Designing an antibody Fv against an HTH cro/C1-type domain-containing protein

How does an antibody hold a surface made mostly of charged and polar side chains? The site on this HTH cro/C1-type domain-containing protein spans helices and loops rich in arginine, lysine, glutamate and asparagine, and a binder must compensate for the water it strips from them.

Target sequence: MAMKNSIRVQRAIKNITQAELASLVNVSRQTINTMESGKYIPSTVLSLKIAAIFGVSVEQVFELEEGD

Starting design: VH: QVQLVQSGAEVKKPGASVKVSCKASGYTFTRYSIEWVRQAPRQGLEWMGEIHGKDGNTRLNQKFKDRVTMTRDTSTSTVYMELSSLRSEDTAVYYCAREGIWGGFDYWGQGTLVTVSS VL: DIVMTQTPLSLSVTPGQPASISCRSSQSLLISDGTNDLYWYLHKPGQPPQLLIYEASNRFSGVPDRFSGSGSGTDFTLKISRVEAEDVGVYYCMQSFEEPFTFGGGTKVEIK

Predicted starting complex, target first:
């Protein structure tokens, strides 16, 4: 998998569904689902918007893996 | 107490359309998606698609893309699934279910039997 | 499409005895945070399906602790430590890793 992330855990902490997160950052629910699975690497802008929704730094949501 | 209450059973002829309703209560309708799943007699469960309560955006199983329309009414907290050009193989129980926080479908409606026969 | 394969197709169980249901996916359901997009449902006669297990191993609210889920990647198991009469029905696994979301073929559990 590419860059790993903790989007699912972070949105569960905020009690937010995939659909709600998608609405908040103006993408499709499929985009959120593919990010959570690791199939999609978001743009810098989208990554920052997601971290802002969770109230944490972007590094608390996204982490580089070896081989990136 | 999350509840999803569906409209009653329908009998249709081939070529007709059916529109099934699903009224939600017990949660903030606009924060969740509603999924549609059907089960034909003696068969398993088949995901048809979803609709988001707030913006009405849909995601459809490509198998049904040309025949399914999903809409919602936020003032009544109700979603609708319409299946057109009905065939006998569309005979099934149609369920609505709510997207869960951890994924999956956490609460389900009671189901709506749609029978398609000539 | 991800194919979900359940075994066995049916189980006949003496009350109080354990039951075990297997679900295998045609590709890994492991997501980026180490959890799995695998769910278990029970479809009791005359009732809608109900969620038992989310993310392969977590019991949904109100589900008795005799139900447990395990596994990762492509191989998953639902166990019932002591089958009761109210557990009769068809058990389904489901993946939400990619669209279309797909279910296993079901495992019918009945009492001897």

Every structure and outcome here is a computer's prediction of the interface, and none is an experimental measurement. Binder residues carry H: for the heavy chain or L: for the light, numbered sequentially along each, while target residues have no prefix. Each candidate is made from and compared with the working design, the best so far.

1. What happens with H:W102E in CDR-H3 and L:F97Y in CDR-L3? Prediction: the pair comes out behind. Originally H:W102 rests against A12, and L:F97 against S37 and K39. One mutation trades an aromatic ring for a charge and the other adds a hydroxyl, but the new complex is too uncertain to show which matters.

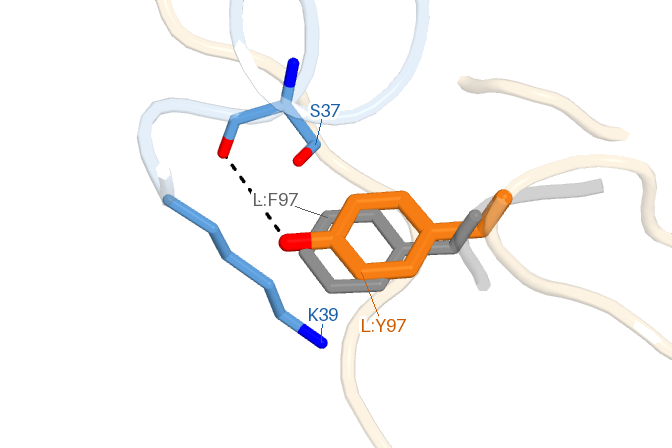
L:F97Y beside target S37 and K39, with the old side chain gray, the new one orange and target residues blue. Only one of the repeated predictions is pictured each time, with dashes for its possible hydrogen bonds; the text counts only contacts that most of the models share.

2. How does L:S32W fare in CDR-L1? Prediction: a large loss. The serine hydrogen-bonds to the backbone of N5 and pairs its own backbone with that of E36. So close an approach may leave no room for tryptophan, although the mutant cannot be placed reliably.

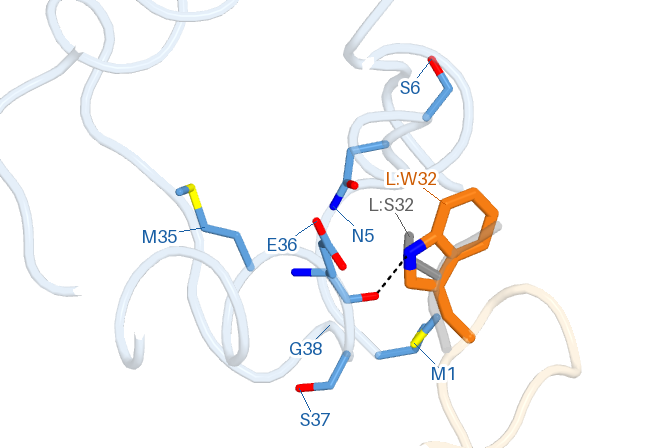
L:S32W near target N5, E36, S37 and G38.

3. What about H:I101V in CDR-H3 together with L:F97Y? Prediction: a gain, making this the working design. Valine keeps the backbone hydrogen bond to R11 and contact with A12 and N15, but gives up I16 and T17. Tyrosine preserves the phenylalanine's contacts. Elsewhere, H:D55 bonds to S23, L:I31 reaches E36, and L:S32 adds a backbone bond to S37. The interface may settle better overall, but neither mutation can take sole credit.

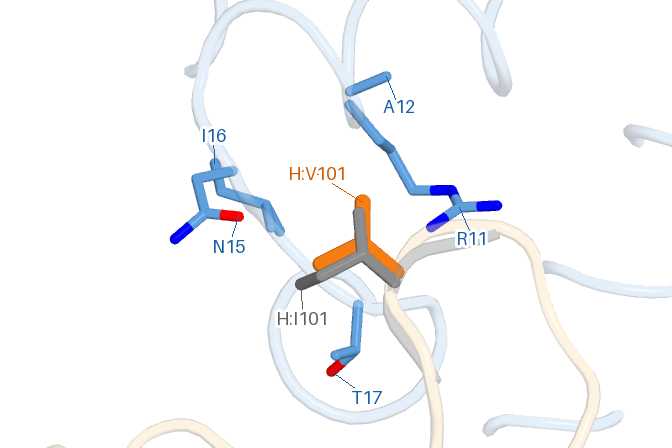
H:I101V among target R11, A12, N15, I16 and T17.

4. Suppose L:Y39A in CDR-L1 accompanies L:E55D in CDR-L2? Prediction: the candidate falls far behind. Tyrosine only grazes R8, and alanine has no stable target contact. The shorter aspartate retains the salt bridge to R8. These small differences do not explain so large an effect.

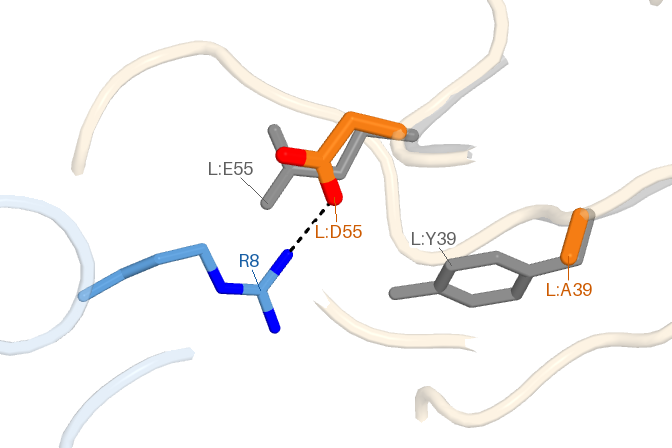
L:E55D and L:Y39A around target R8.

5. What follows from H:E99W in CDR-H3 plus L:S32Q? Prediction: a heavy loss, with no dependable arrangement of the complex. H:E99 forms a salt bridge with R29 and hydrogen-bonds to T17 and the backbone of Q18 and A19. Tryptophan cannot reproduce that carboxylate chemistry, while glutamine might disturb the backbone bonds of L:S32. Either could be responsible.

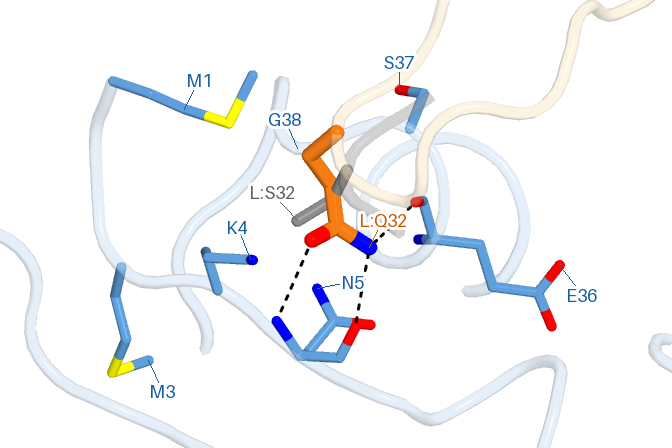
L:S32Q near target K4, N5, E36 and S37.

6. What does reversing a charge in CDR-L1 with L:D37R do? Prediction: it comes out ahead and is carried forward. The aspartate pairs with R8, whereas arginine forms a salt bridge with E36 and a hydrogen bond to N33, despite lying near the positive R11. Meanwhile L:D33 takes up a salt bridge with R8. Engaging new partners while R8 stays paired plausibly outweighs the contacts that H:E99 and L:I31 lose.

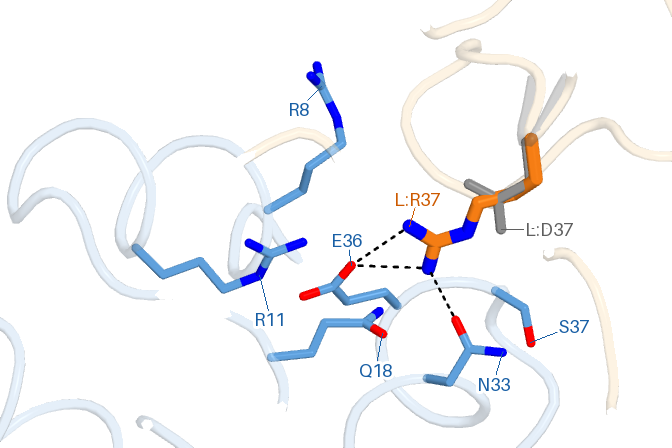
L:D37R among target R8, R11, N33 and E36.

7. Where does H:V101L land? Prediction: about level, so valine stays. Leucine keeps the contacts with R11, A12 and N15 and extends to I16 and T17, while H:R59 stops leaning on Q30. The extra reach brings no evident advantage.

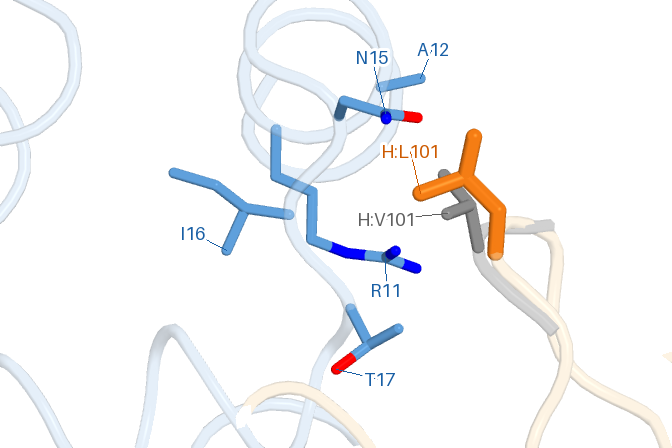
H:V101L beside target R11, A12, N15, I16 and T17.

8. And L:E99S in CDR-L3? Prediction: a loss. This glutamate forms a salt bridge with R29 and lies against Q30, whereas serine merely brushes Q30. The positive H:R59 also ends up near R29, and the L:S96 backbone bond to N33 disappears. R29 probably needs this negative charge nearby.

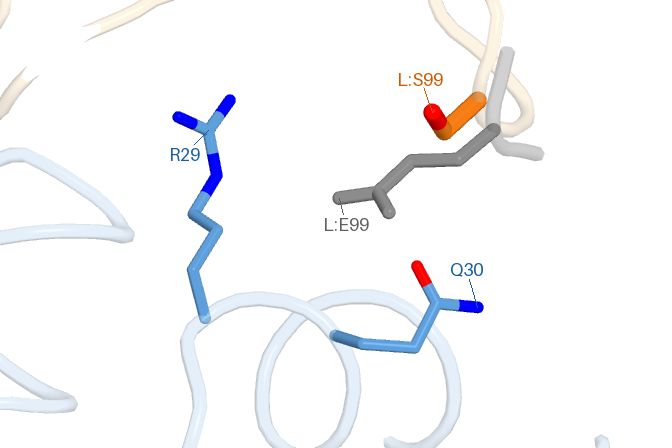
L:E99S facing target R29 and Q30.

9. How do the tryptophans of H:V101W and L:Y97W compare? Prediction: together they finish far behind. H:W101 reaches I16 and T17 but leaves A12, while L:W97 keeps the tyrosine's partners. Hydrogen bonds from L:S32 to E36 and L:S96 to N33 go missing. Added bulk may shift the binder, though the two effects cannot be separated.

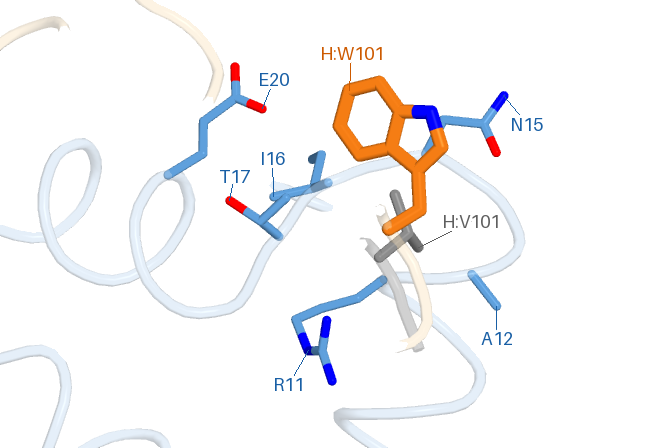
H:V101W with target R11, A12, N15, I16, T17 and E20.

10. What comes of L:I31R in CDR-L1 with L:S96T in CDR-L3? Prediction: a large loss. L:I31 lies against E36 and S37, and the L:S96 backbone bonds to N33. Arginine adds charge near an already positive region, and threonine adds a branch. Either might interfere, but the modelled complex is too doubtful to tell.

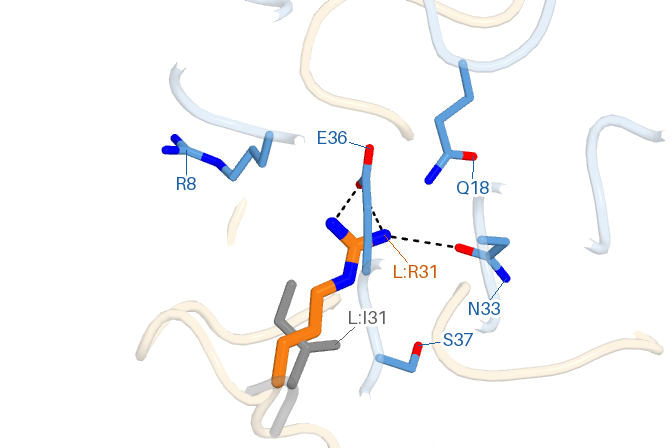
L:I31R near target R8, N33, E36 and S37.

11. What if H:V101Q puts an amide in CDR-H3? Prediction: it trails by a wide margin. The backbone bond to R11 and contact with N15 survive, but contact with A12 is lost, along with hydrogen bonds including H:D55 to S23 and L:T35 to R8. Isoleucine, valine and leucine all touch A12, unlike glutamine and tryptophan, which suggests that its methyl group suits a modest aliphatic partner.

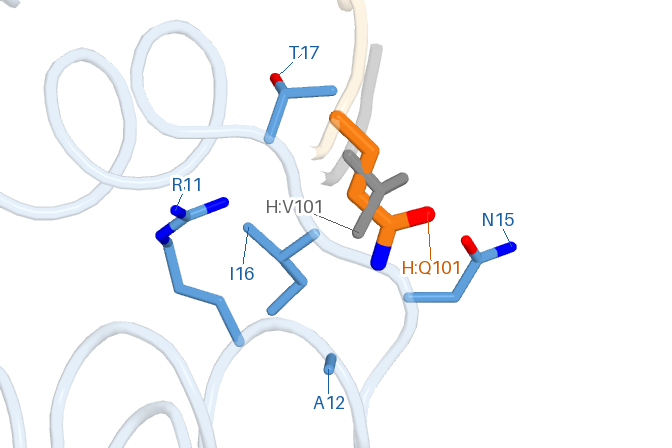
H:V101Q beside target R11, A12, N15, I16 and T17.

12. How does L:S32N perform? Prediction: essentially unchanged, and serine remains. Asparagine touches K4 and G38, bonds to the backbone of N5, and pairs its backbone with E36 and S37. It seems compact enough to preserve the loop's close approach, but its added contacts yield no predicted gain.

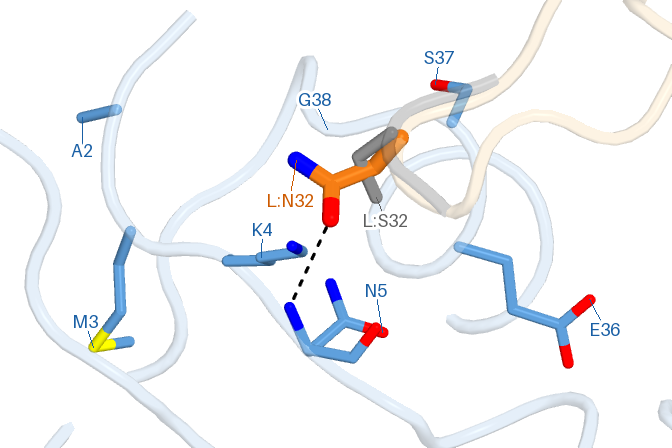
L:S32N near target K4, N5, E36, S37 and G38.

13. What is the effect of L:I31Y? Prediction: it comes out far behind. Tyrosine retains E36 and S37, reaches R8, and hydrogen-bonds to Q18, N33 and E36. However, L:R37 loses its salt bridge to E36, and L:S96 its bond to N33. The ring may be competing for partners that its neighbours serve better.

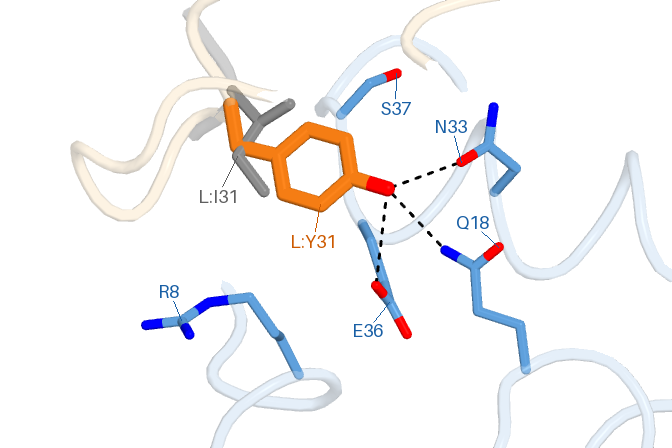
L:I31Y among target R8, Q18, N33, E36 and S37.

14. What does exchanging rings with H:H52F do in CDR-H2? Prediction: a gain, and it joins the working design. Histidine contacts A19 and E20. Phenylalanine covers both and extends to S23, while H:V101 picks up I16. A slightly larger, less polar ring probably fits the helix face around A19 better.

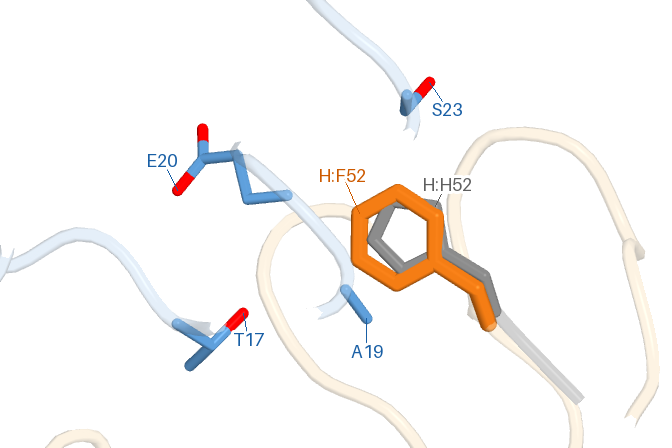
H:H52F against target T17, A19, E20 and S23.

15. What about H:W102P in CDR-H3 with L:D33G in CDR-L1? Prediction: a steep loss, with no trustworthy placement on the target. H:W102 covers R8 and A12, and L:D33 forms a salt bridge with R8. Both mutations remove side chains that engage this arginine, and both could alter loop shape, so their shares are unknown.

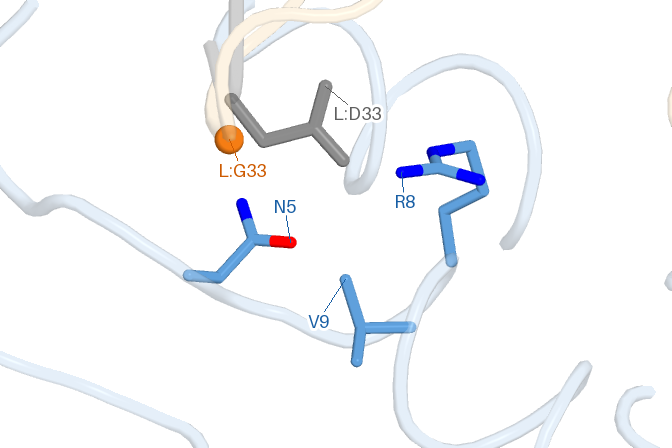
L:D33G near target N5, R8 and V9.

16. Where do H:Y32T in CDR-H1 and H:F52V lead? Prediction: the pair falls behind. Threonine still touches T17, as tyrosine does, but valine keeps only A19 and loses E20 and S23. Reduced coverage of that helix is a plausible cause despite new contacts elsewhere, though H:Y32T may contribute.

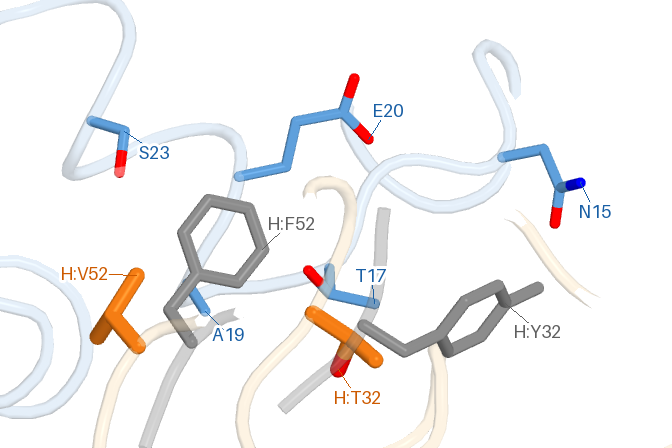
H:F52V and H:Y32T with target N15, T17, A19, E20 and S23.

17. How does L:S32N behave with H:F52 present? Prediction: roughly a tie, leaving the working design as it is. Asparagine keeps serine's backbone bonds to E36 and S37, touches K4 and G38, and bonds to the backbone of M3 and N5. These additions again appear to matter little.

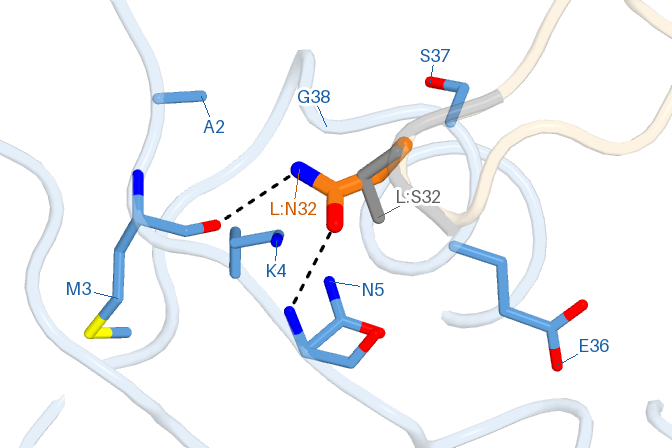
L:S32N beside target M3, K4, N5, E36, S37 and G38.

The best design overall is candidate 14, which carries H:H52F, H:I101V, L:D37R and L:F97Y. It comes out far ahead of the start in the prediction, with a confidently modelled interface.

Final design: VH: QVQLVQSGAEVKKPGASVKVSCKASGYTFTRYSIEWVRQAPRQGLEWMGEIFGKDGNTRLNQKFKDRVTMTRDTSTSTVYMELSSLRSEDTAVYYCAREGVWGGFDYWGQGTLVTVSS VL: DIVMTQTPLSLSVTPGQPASISCRSSQSLLISDGTNRLYWYLHKPGQPPQLLIYEASNRFSGVPDRFSGSGSGTDFTLKISRVEAEDVGVYYCMQSYEEPFTFGGGTKVEIK

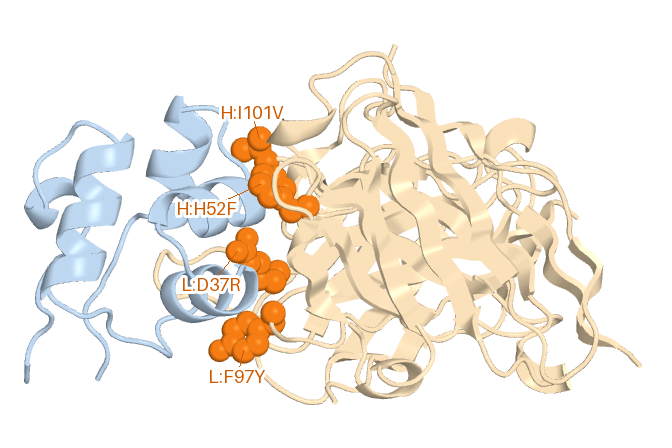
The whole final complex, with the target pale blue, the binder pale orange and side chains that differ from the start as orange spheres.

What, then, does this target want? The predictions favor acids around its basic residues: L:D33 and L:E55 at R8, H:E50 and L:E99 at R29, and L:E98 at K39. Arginines answer its acids, with L:R37 at E36 and H:R31 at E20. Between these charges, they favor phenylalanine at H:52 over A19, and valine or leucine at H:101 beside A12, which H:W102 also covers. Near E36 and S37, the preferred arrangement has isoleucine at L:31, a compact serine or asparagine at L:32, and tyrosine at L:97.

The predictions argue against bulky rings at L:31 or L:32, glutamine at H:101, and removing the acid at L:99. Replacing H:E99 or H:W102 also looks risky, though that evidence comes only from paired mutations. Throughout, a new contact has to be weighed against those it displaces.